# An antibody Fv against zebrafish TBCC domain-containing protein 1

An exposed phenylalanine, with a tyrosine beside it on the same strand, marks this site on TBCC domain-containing protein 1 (tbccd1) from Danio rerio. The binder is an antibody Fv, numbered sequentially along each chain. Every structure and effect on binding here is a computed estimate, presumably reasonable but never measured.

Target sequence: PPGSRLVLMSQVCKQTLAKDSEKLNDVNIKLHRCSEAFIYLLSPLWSVTLDKCRNSTLVLGPVRTSVHIQSCENVRVVCVAGRLTIGGSFNCTIHSLTPTRPLLLPGNASLTLGPFHTQYPTLEDHMASAGLAVVPNLWNQPLLFGV

Starting design: VH: QVQLVQSGAEVKKPGASVKVSCKASGYTFTRYAMNWMRQAPGQGLEWMGWISPIFGITTYADKFQGRVTFTLDTSISTAYMELSRLRSDDTAVYYCARDYRFTWEFDYWGQGTLVTVSS VL: DVVMTQSPLSLPVTLGQPASISCRSSQSLVHSDGNTYLHWYLQKPGQSPQLLIYKVSNRDSGVPDRFSGSGSGTDFTLKISRVEAEDVGVYYCMQGTYYPYTFGQGTKLEIK

Here is the predicted structure of the unmutated complex.
């Protein structure tokens, strides 16, 4: 069933991790303590949490529910997501397509937000399966909460 | 049939820049990363980095960081490597090679481009 | 950086005889995904490198079955069961598990 599985990717260091398998469809992903890594998860996903990652680049297929970025440093994230939440993060760059206003929690510094500009062959099909086809992009309208 | 055709040999002076092209045919260009290697005369192979067609994300080996730039032009299925502030020890044959889904299985290579750096 | 050490660096072989090339890495090449990204390439005289073996033991399409790869962790071997004239060139092992990705020094195979 969609959203019932969690895949933990912990301590990926100095590696490229690339997955585009249908086995990741509608899976919750947690990326934990990854460093100096390039991570490509090119499937329609249910949710993604980045926790305590540093010096890394993440390129995600469309995420039906939410992308949470917490306690990250020097991380670049490229995503399409229903919701985007960022907290406690330093010197991070997020390029997104999201139909809700990005939520910025306390503890962030030196964040850069930009629009989503990535293409891969099955992207449009993945956006449709995640319910994110033909949606507005509110990347530049963040909300500050608790600041 | 997959082909990677590189630009011709170049002679450069120290301090100059060189831009090598790698034109791909016979496959879906955007499904593969492009890697760049070099081989100095009489020596082994050295990986310089890669560029992914997804968002144009690049990784450069630390040795080349700050001097090398990889770009893609997907409309003509061409990858580029530009190396600046050339030194005599940059004299080498430069190769492009494709990589399926980040497995580092370089199954097709360009023919190589000799870059000679001399005063 | 992961250091890849090949032996021998020069390998004269009688035509029709077996050959073996060793490759050792300075650390385990087992990736966090469970795969071992150790590959073998052949560079024939005057040509670009070509892929022979990927992920330790898998032959690339069109590679004769006289070529085989084996090993695990840090120690790897490429074997040629019967050397033919077209096998002349420089053999490189390469690791793609940790960047920067690195090659061995090369083993020059010659017919004596």
């Amino acid at each position: 069933p969609p959203g019932s599985r969690l895949v933990l990717m912990s301590q990926v260091c100095k590696q490229t991790l690339a997955k585009d398998s249908e086995k990741l469809n509608d899976v919750n992903i947690k990326l934990h303590r990854c460093s100096e890594a390039f991570i490509y998860l090119l499937s329609p996903l249910w949710s993604v949490t980045l926790d305590k990652c540093r010096n890394s680049t993440l390129v995600l297929g469309p995420v039906r529910t939410s992308v949470h970025i917490q306690s990250c440093e020097n991380v670049r994230v490229v995503c399409v997501a229903g919701r985007l939440t960022i907290g406690g993060s330093f010197n991070c760059t997020i390029h997104s397509l999201t139909p809700t206003r990005p939520l910025l929690l306390p503890g962030n510094a030196s964040l850069t937000l930009g629009p989503f500009h990535t293409q891969y062959p099955t992207l449009e099909d993945h956006m449709a399966s995640a319910g994110l086809a033909v949606v507005p992009n509110l990347w530049n309208q963040p909300l500050l909460f608790g600041v | 049939q997959v082909q990677l055709v590189q630009s011709g040999a170049e002679v450069k002076k120290p301090g100059a820049s060189v831009k090598v092209s790698c034109k791909a045919s016979g496959y879906t260009f955007t499904r593969y990363a492009m890697n760049w290697m070099r081989q100095a005369p009489g020596q082994g192979l050295e990986w310089m980095g890669w560029i992914s067609p997804i968002f144009g994300i690049t990784t450069y080996a630390d040795k080349f960081q700050g001097r090398v730039t990889f770009t893609l032009d997907t409309s003509i299925s061409t990858a580029y490597m530009e190396l600046s502030r050339l030194r005599s020890d940059d004299t080498a044959v430069y190769y492009c090679a494709r990589d399926y889904r980040f497995t580092w299985e370089f199954d097709y290579w360009g023919q190589g481009t000799l870059v000679t750096v001399s005063s | 950086d992961v250091v890849m050490t090949q032996s021998p660096l020069s390998l004269p072989v009688t035509l029709g005889q077996p050959a073996s090339i060793s490759c050792r890495s300075s650390q385990s090449l087992v990736h966090s995904d469970g795969n071992t990204y150790l590959h073998w390439y052949l560079q024939k005289p005057g040509q670009s490198p070509q892929l022979l073996i990927y992920k330790v033991s898998n032959r690339d399409s069109g590679v004769p079955d006289r070529f085989s790869g084996s090993g695990s962790g840090t120690d790897f071997t490429l074997k040629i069961s019967r050397v033919e004239a077209e096998d002349v060139g420089v053999y490189y092992c390469m690791q793609g598990t940790y960047y920067p990705y690195t090659f061995g020094q090369g083993t020059k195979l010659e017919i004596k």

At the start, CDR-H2 covers those two rings, target F38 and Y40. CDR-H3 reaches target T16, A18 and D20, and the light chain follows target K14 to L17.

## CDR-H3 and the light-chain loops

The first design combines heavy F102D, light S32Q and light Y99Q. Heavy F102 rests on target T16, A18 and Y40, light S32 hydrogen-bonds to target Q15, and light Y99 lies against target K14 and F38, pairing backbones with the former. Predicted affinity turns out lower. No reliable pose emerges, but replacing two rings with polar groups plausibly costs packing.

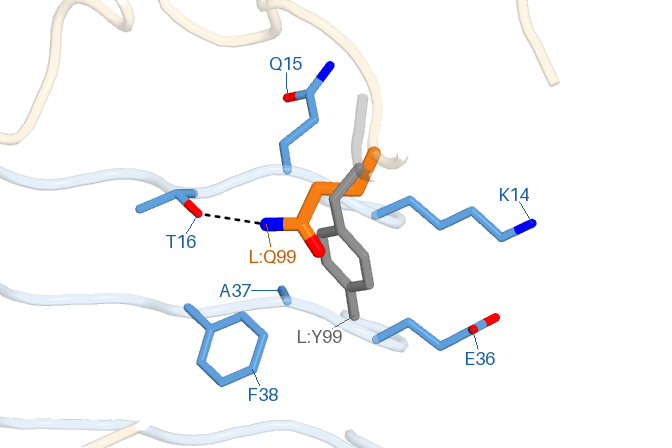
Light Y99Q, with the old side chain gray, the new one orange, and target residues including K14 and F38 blue. Dashes in these pictures mark polar contacts in a single prediction; the text counts only contacts that most of the models share.

The next design makes heavy F102Y and light S32Y at two of the same positions, plus light T97H, where the threonine grazes target K14 and Q15. The set is worth a look, because it is predicted to impair binding despite keeping a ring at heavy 102. The pose is again uncertain. All three side chains grow, so crowding is a possible cause.

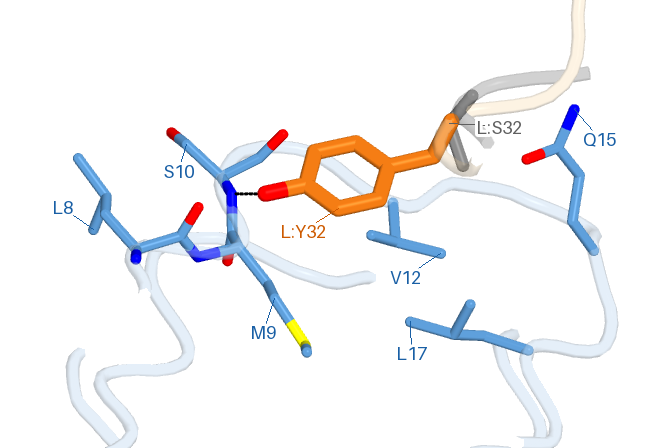
Light S32Y near target V12, Q15 and L17.

## CDR-H2 and the loops around it

Heavy T59K, heavy R101G and light N35K come together. Heavy T59 touches target F38, heavy R101 forms a salt bridge with target D20, and light N35 has no lasting contact. Note that the trio is expected to strengthen the complex greatly, and it becomes the working design.

Heavy K59 still meets target F38, while heavy G101 and light K35 have no regular partner. Light T97 gains a backbone hydrogen bond to target Q15, and heavy S52 leaves target Y40. Lysine's long hydrocarbon stem may suit the phenyl ring, or glycine may let CDR-H3 relax. No substitution can be credited alone, but the gain comes despite a lost salt bridge.

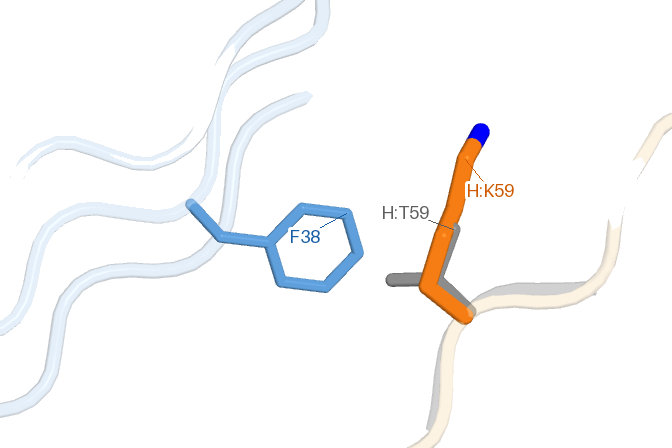
Heavy T59K beside target F38.

Heavy I57T and K59R alter an isoleucine lying across target F38, Y40 and T57, and the lysine on target F38. The computed verdict is a loss. The arginine keeps its contact, but the threonine only skims the isoleucine's partners, and heavy I54 comes off target Y40. Thinner hydrophobic cover is a likely contributor.

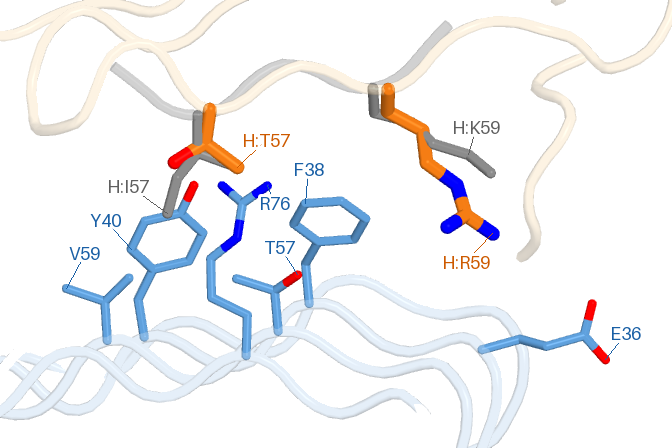
Heavy I57T and K59R with target E36, F38, Y40 and T57.

Heavy T58E, on its own, replaces a threonine that just brushes target F38. It leaves the modelled hold looser than in the working design. The glutamate is equally peripheral, yet heavy I57 loses target Y40 and light T97 loses its bond to target Q15. This suggests an indirect shift in how the Fv sits.

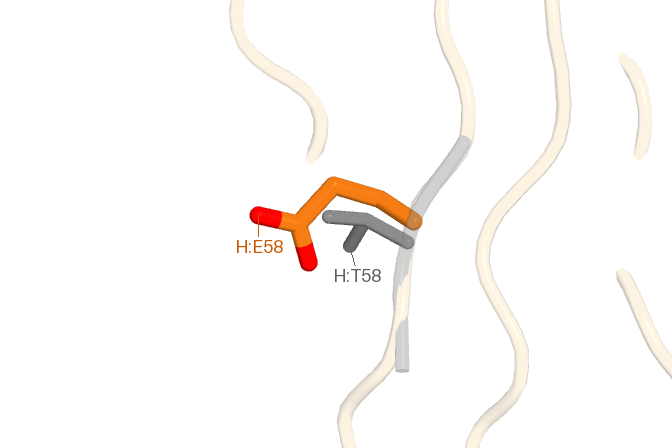
Heavy T58E, with no target residue close enough to draw.

## The central contacts

One design carries heavy F55S and W104N with light H31Q, S32D and Y98S. Heavy F55 nestles among target V59, V78, F116 and T118, and heavy W104 covers target T16. Light H31 touches target Q15 and L17 and bonds to the backbone of target T16. Light S32 bonds to target Q15, and light Y98 leans on target K14.

Predicted affinity turns out far lower. There is no dependable pose to inspect, though removing so many rings probably strips away much of the contact surface.

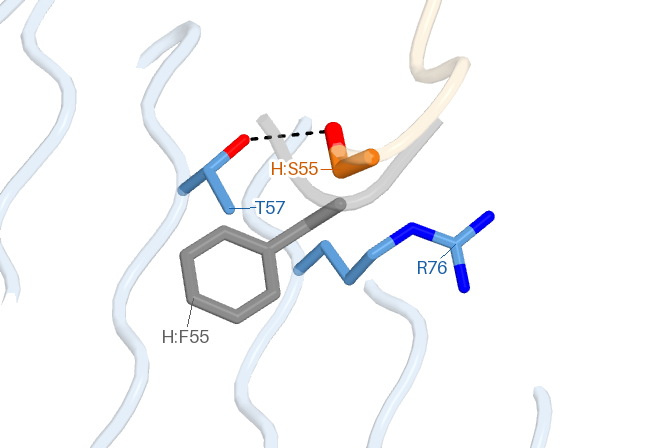
Heavy F55S near target T57 and R76, with the old binder laid onto the new pose.

## The rim

Heavy T30S, A33V, G56D, T58A and T103K change residues with no persistent target contact, apart from heavy T58 brushing target F38. The group merits a look, because it improves predicted binding, and all five are carried forward. Heavy A58 stays marginal, the others remain unengaged, and heavy I57 loses target Y40 and T57. The contacts do not explain the gain.

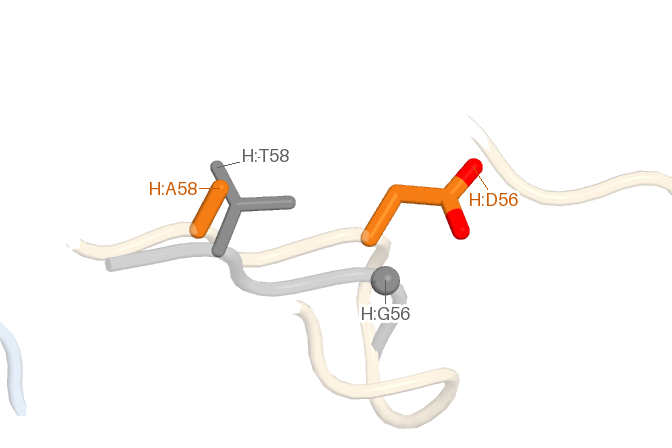
Heavy T58A and G56D, with no target residue near enough to show.

Heavy M34I and light G34D likewise replace residues that make no stable contact. The pair is expected to leave the complex about as strong as before, and is not kept. Neither new residue engages the target. Heavy F55 trades target V78 for Y40 and L42, heavy R31 and I54 lose contacts, and heavy D62 nears the like-charged target E36. These shifts may roughly cancel.

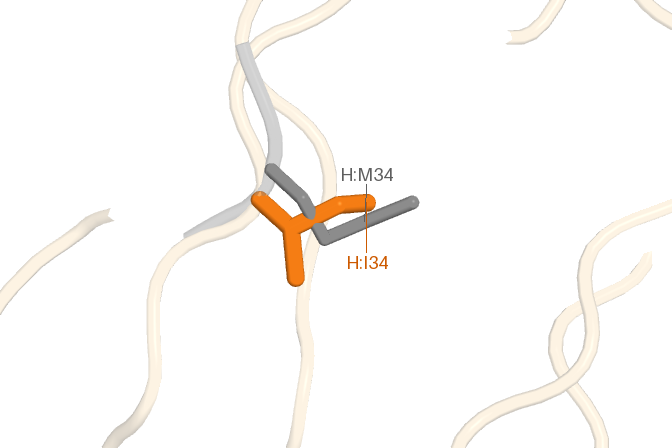
Heavy M34I, with no target residue within drawing range.

## The heavy chain near target Y40 and D20

Heavy I57T returns, now with heavy G101K. At this point the isoleucine rests on target F38, and the glycine has no steady partner. The computed verdict is a slight gain, and this becomes the working design.

Heavy T57 hydrogen-bonds to target Y40 and heavy K101 restores the salt bridge to target D20, while heavy R31 leaves target P121 and heavy I54 leaves target Y40. The polar bonds may just outweigh the lost packing. Heavy I57T earlier belonged to a losing design, so either its surroundings matter or the lysine supplies the benefit.

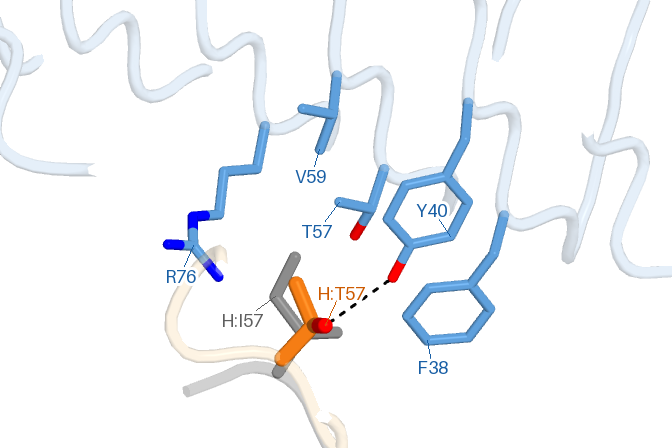
Heavy I57T with target F38, Y40 and T57.

The following design makes heavy A58E, D62K and K101G. The alanine grazes target F38, the framework aspartate has no settled contact, and the lysine pairs with target D20. The substitutions leave the predicted hold looser. The salt bridge disappears and no new contact replaces it, which may account for the loss, although glutamate at heavy 58 is also suspect.

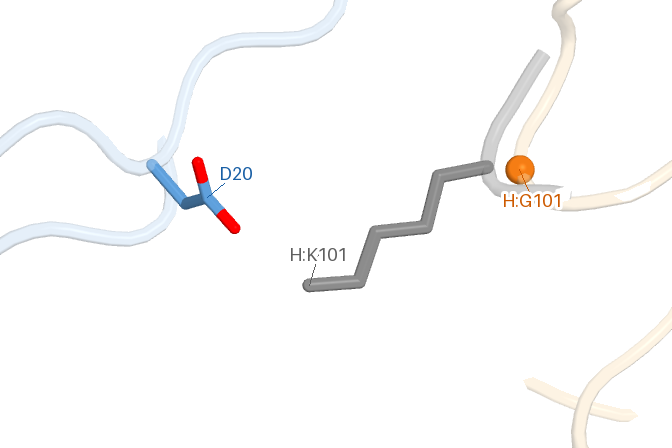
Heavy K101G opposite target D20.

Heavy A58E and K101G are next joined by heavy R31K, whose arginine currently has no firm contact. Modelled affinity comes out lower. Heavy K31 only skims target P121, the bridge is absent, and light Y99 takes over from heavy F102 in packing against target T16. The two recurring substitutions are plausible causes.

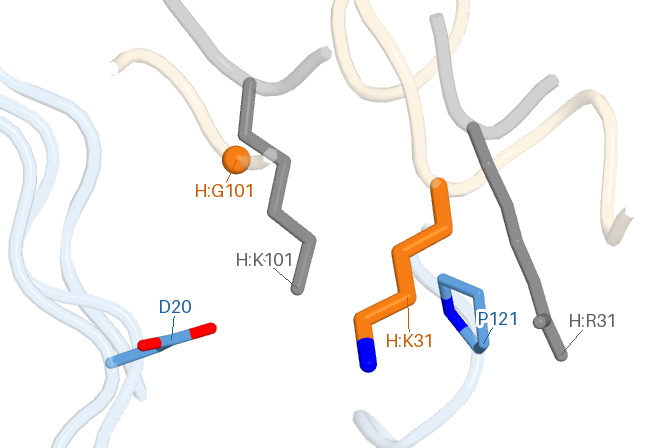
Heavy K101G and R31K with target D20 and P121.

Heavy A58E and K101G then accompany heavy Y100W, at a tyrosine with no consistent target partner. This design is worth a look, because predicted binding hardly moves, and the working design stays. Heavy W100 remains unengaged, heavy G101 brushes target A18, and heavy R31 regains target P121. Tryptophan may offset the missing bridge indirectly, perhaps through loop shape.

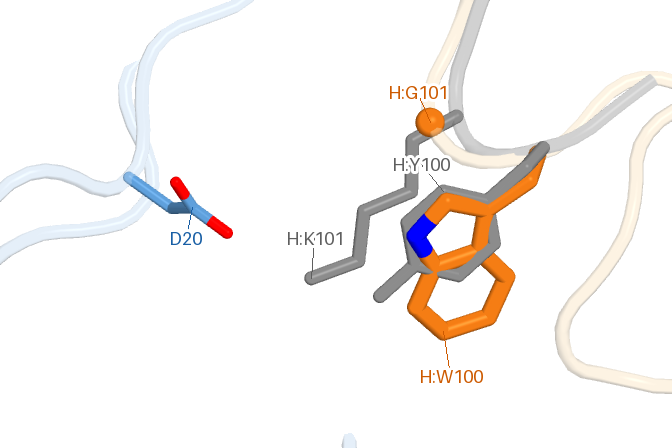
Heavy K101G and Y100W near target D20.

Another design pairs heavy A58E and K101G with light Q27E, where the glutamine makes no lasting contact. Note that this is expected to leave the complex essentially unchanged in strength, so it is not adopted. The bridge is gone and light E27 finds no partner. Contacts do not explain the tolerance, though longer-range charge effects could contribute.

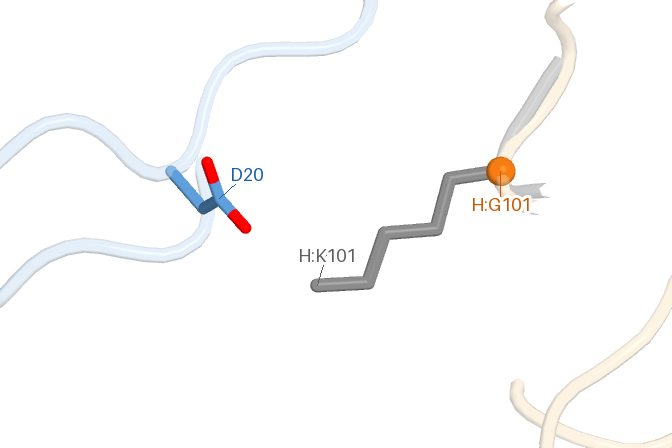
Heavy K101G and target D20.

## CDR-L3 at target K14

Light Y99T replaces a tyrosine that lies against target K14, Q15 and F38, hydrogen-bonds to target T16, and pairs backbones with target K14. The computed verdict is a loss. Threonine keeps the pairing and adds a bond to the same backbone, but gives up the ring's packing and the bond to target T16. Light T97 also loses its bond to target Q15, and heavy-chain contacts shuffle. A small polar residue apparently cannot span both strands as tyrosine does.

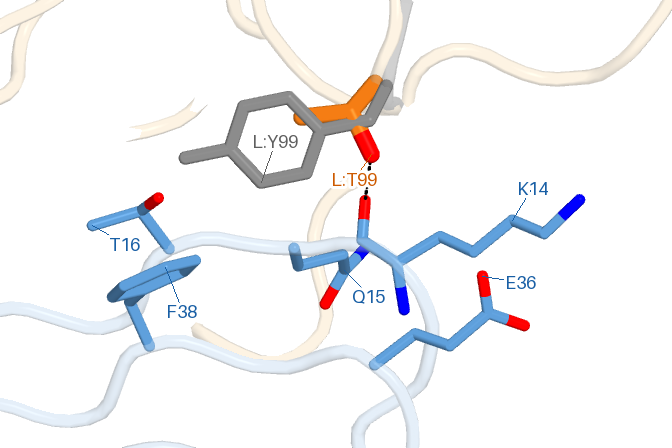
Light Y99T among target K14, Q15, T16 and F38.

## The whole interface

The best design is the one that introduces heavy I57T with G101K. Relative to the start, it carries heavy T30S, A33V, G56D, I57T, T58A, T59K, R101K and T103K, plus light N35K. It is predicted to bind far better than the start, with moderate confidence in the interface.

Final design: VH: QVQLVQSGAEVKKPGASVKVSCKASGYTFSRYVMNWMRQAPGQGLEWMGWISPIFDTAKYADKFQGRVTFTLDTSISTAYMELSRLRSDDTAVYYCARDYKFKWEFDYWGQGTLVTVSS VL: DVVMTQSPLSLPVTLGQPASISCRSSQSLVHSDGKTYLHWYLQKPGQSPQLLIYKVSNRDSGVPDRFSGSGSGTDFTLKISRVEAEDVGVYYCMQGTYYPYTFGQGTKLEIK

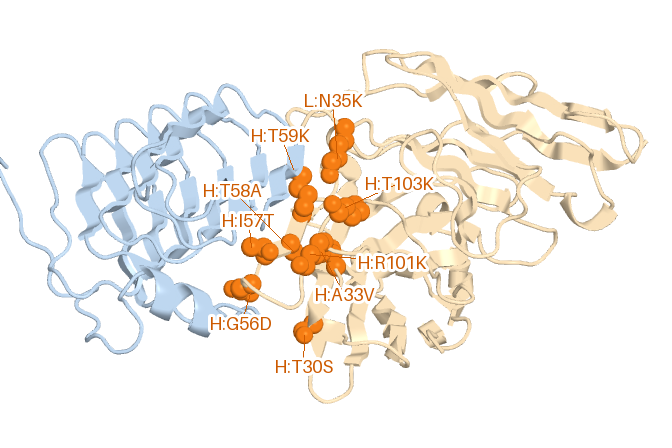
The final complex, with the target pale blue, the binder pale orange, and side chains that differ from the start as orange spheres.

The predictions favor aromatic cover across the target's strands: heavy W50 on target F38, heavy F55 among target Y40, L42, V59 and Y120, heavy F102 and W104 over target T16, and light Y98 and Y99 along target K14. Of these, only light Y99 is tested alone. Light H31, S32 and T97 add hydrogen bonds to target Q15 and T16.

Around this core, the predictions favor designs with lysine at heavy 59 against target F38 and a small residue at heavy 58. Threonine at heavy 57 for target Y40, together with lysine at heavy 101 for target D20, offers a slight edge, though some designs do as well without that salt bridge. They argue against swapping contact rings for small polar side chains and, more tentatively, against glutamate at heavy 58 or extra bulk beside target Q15.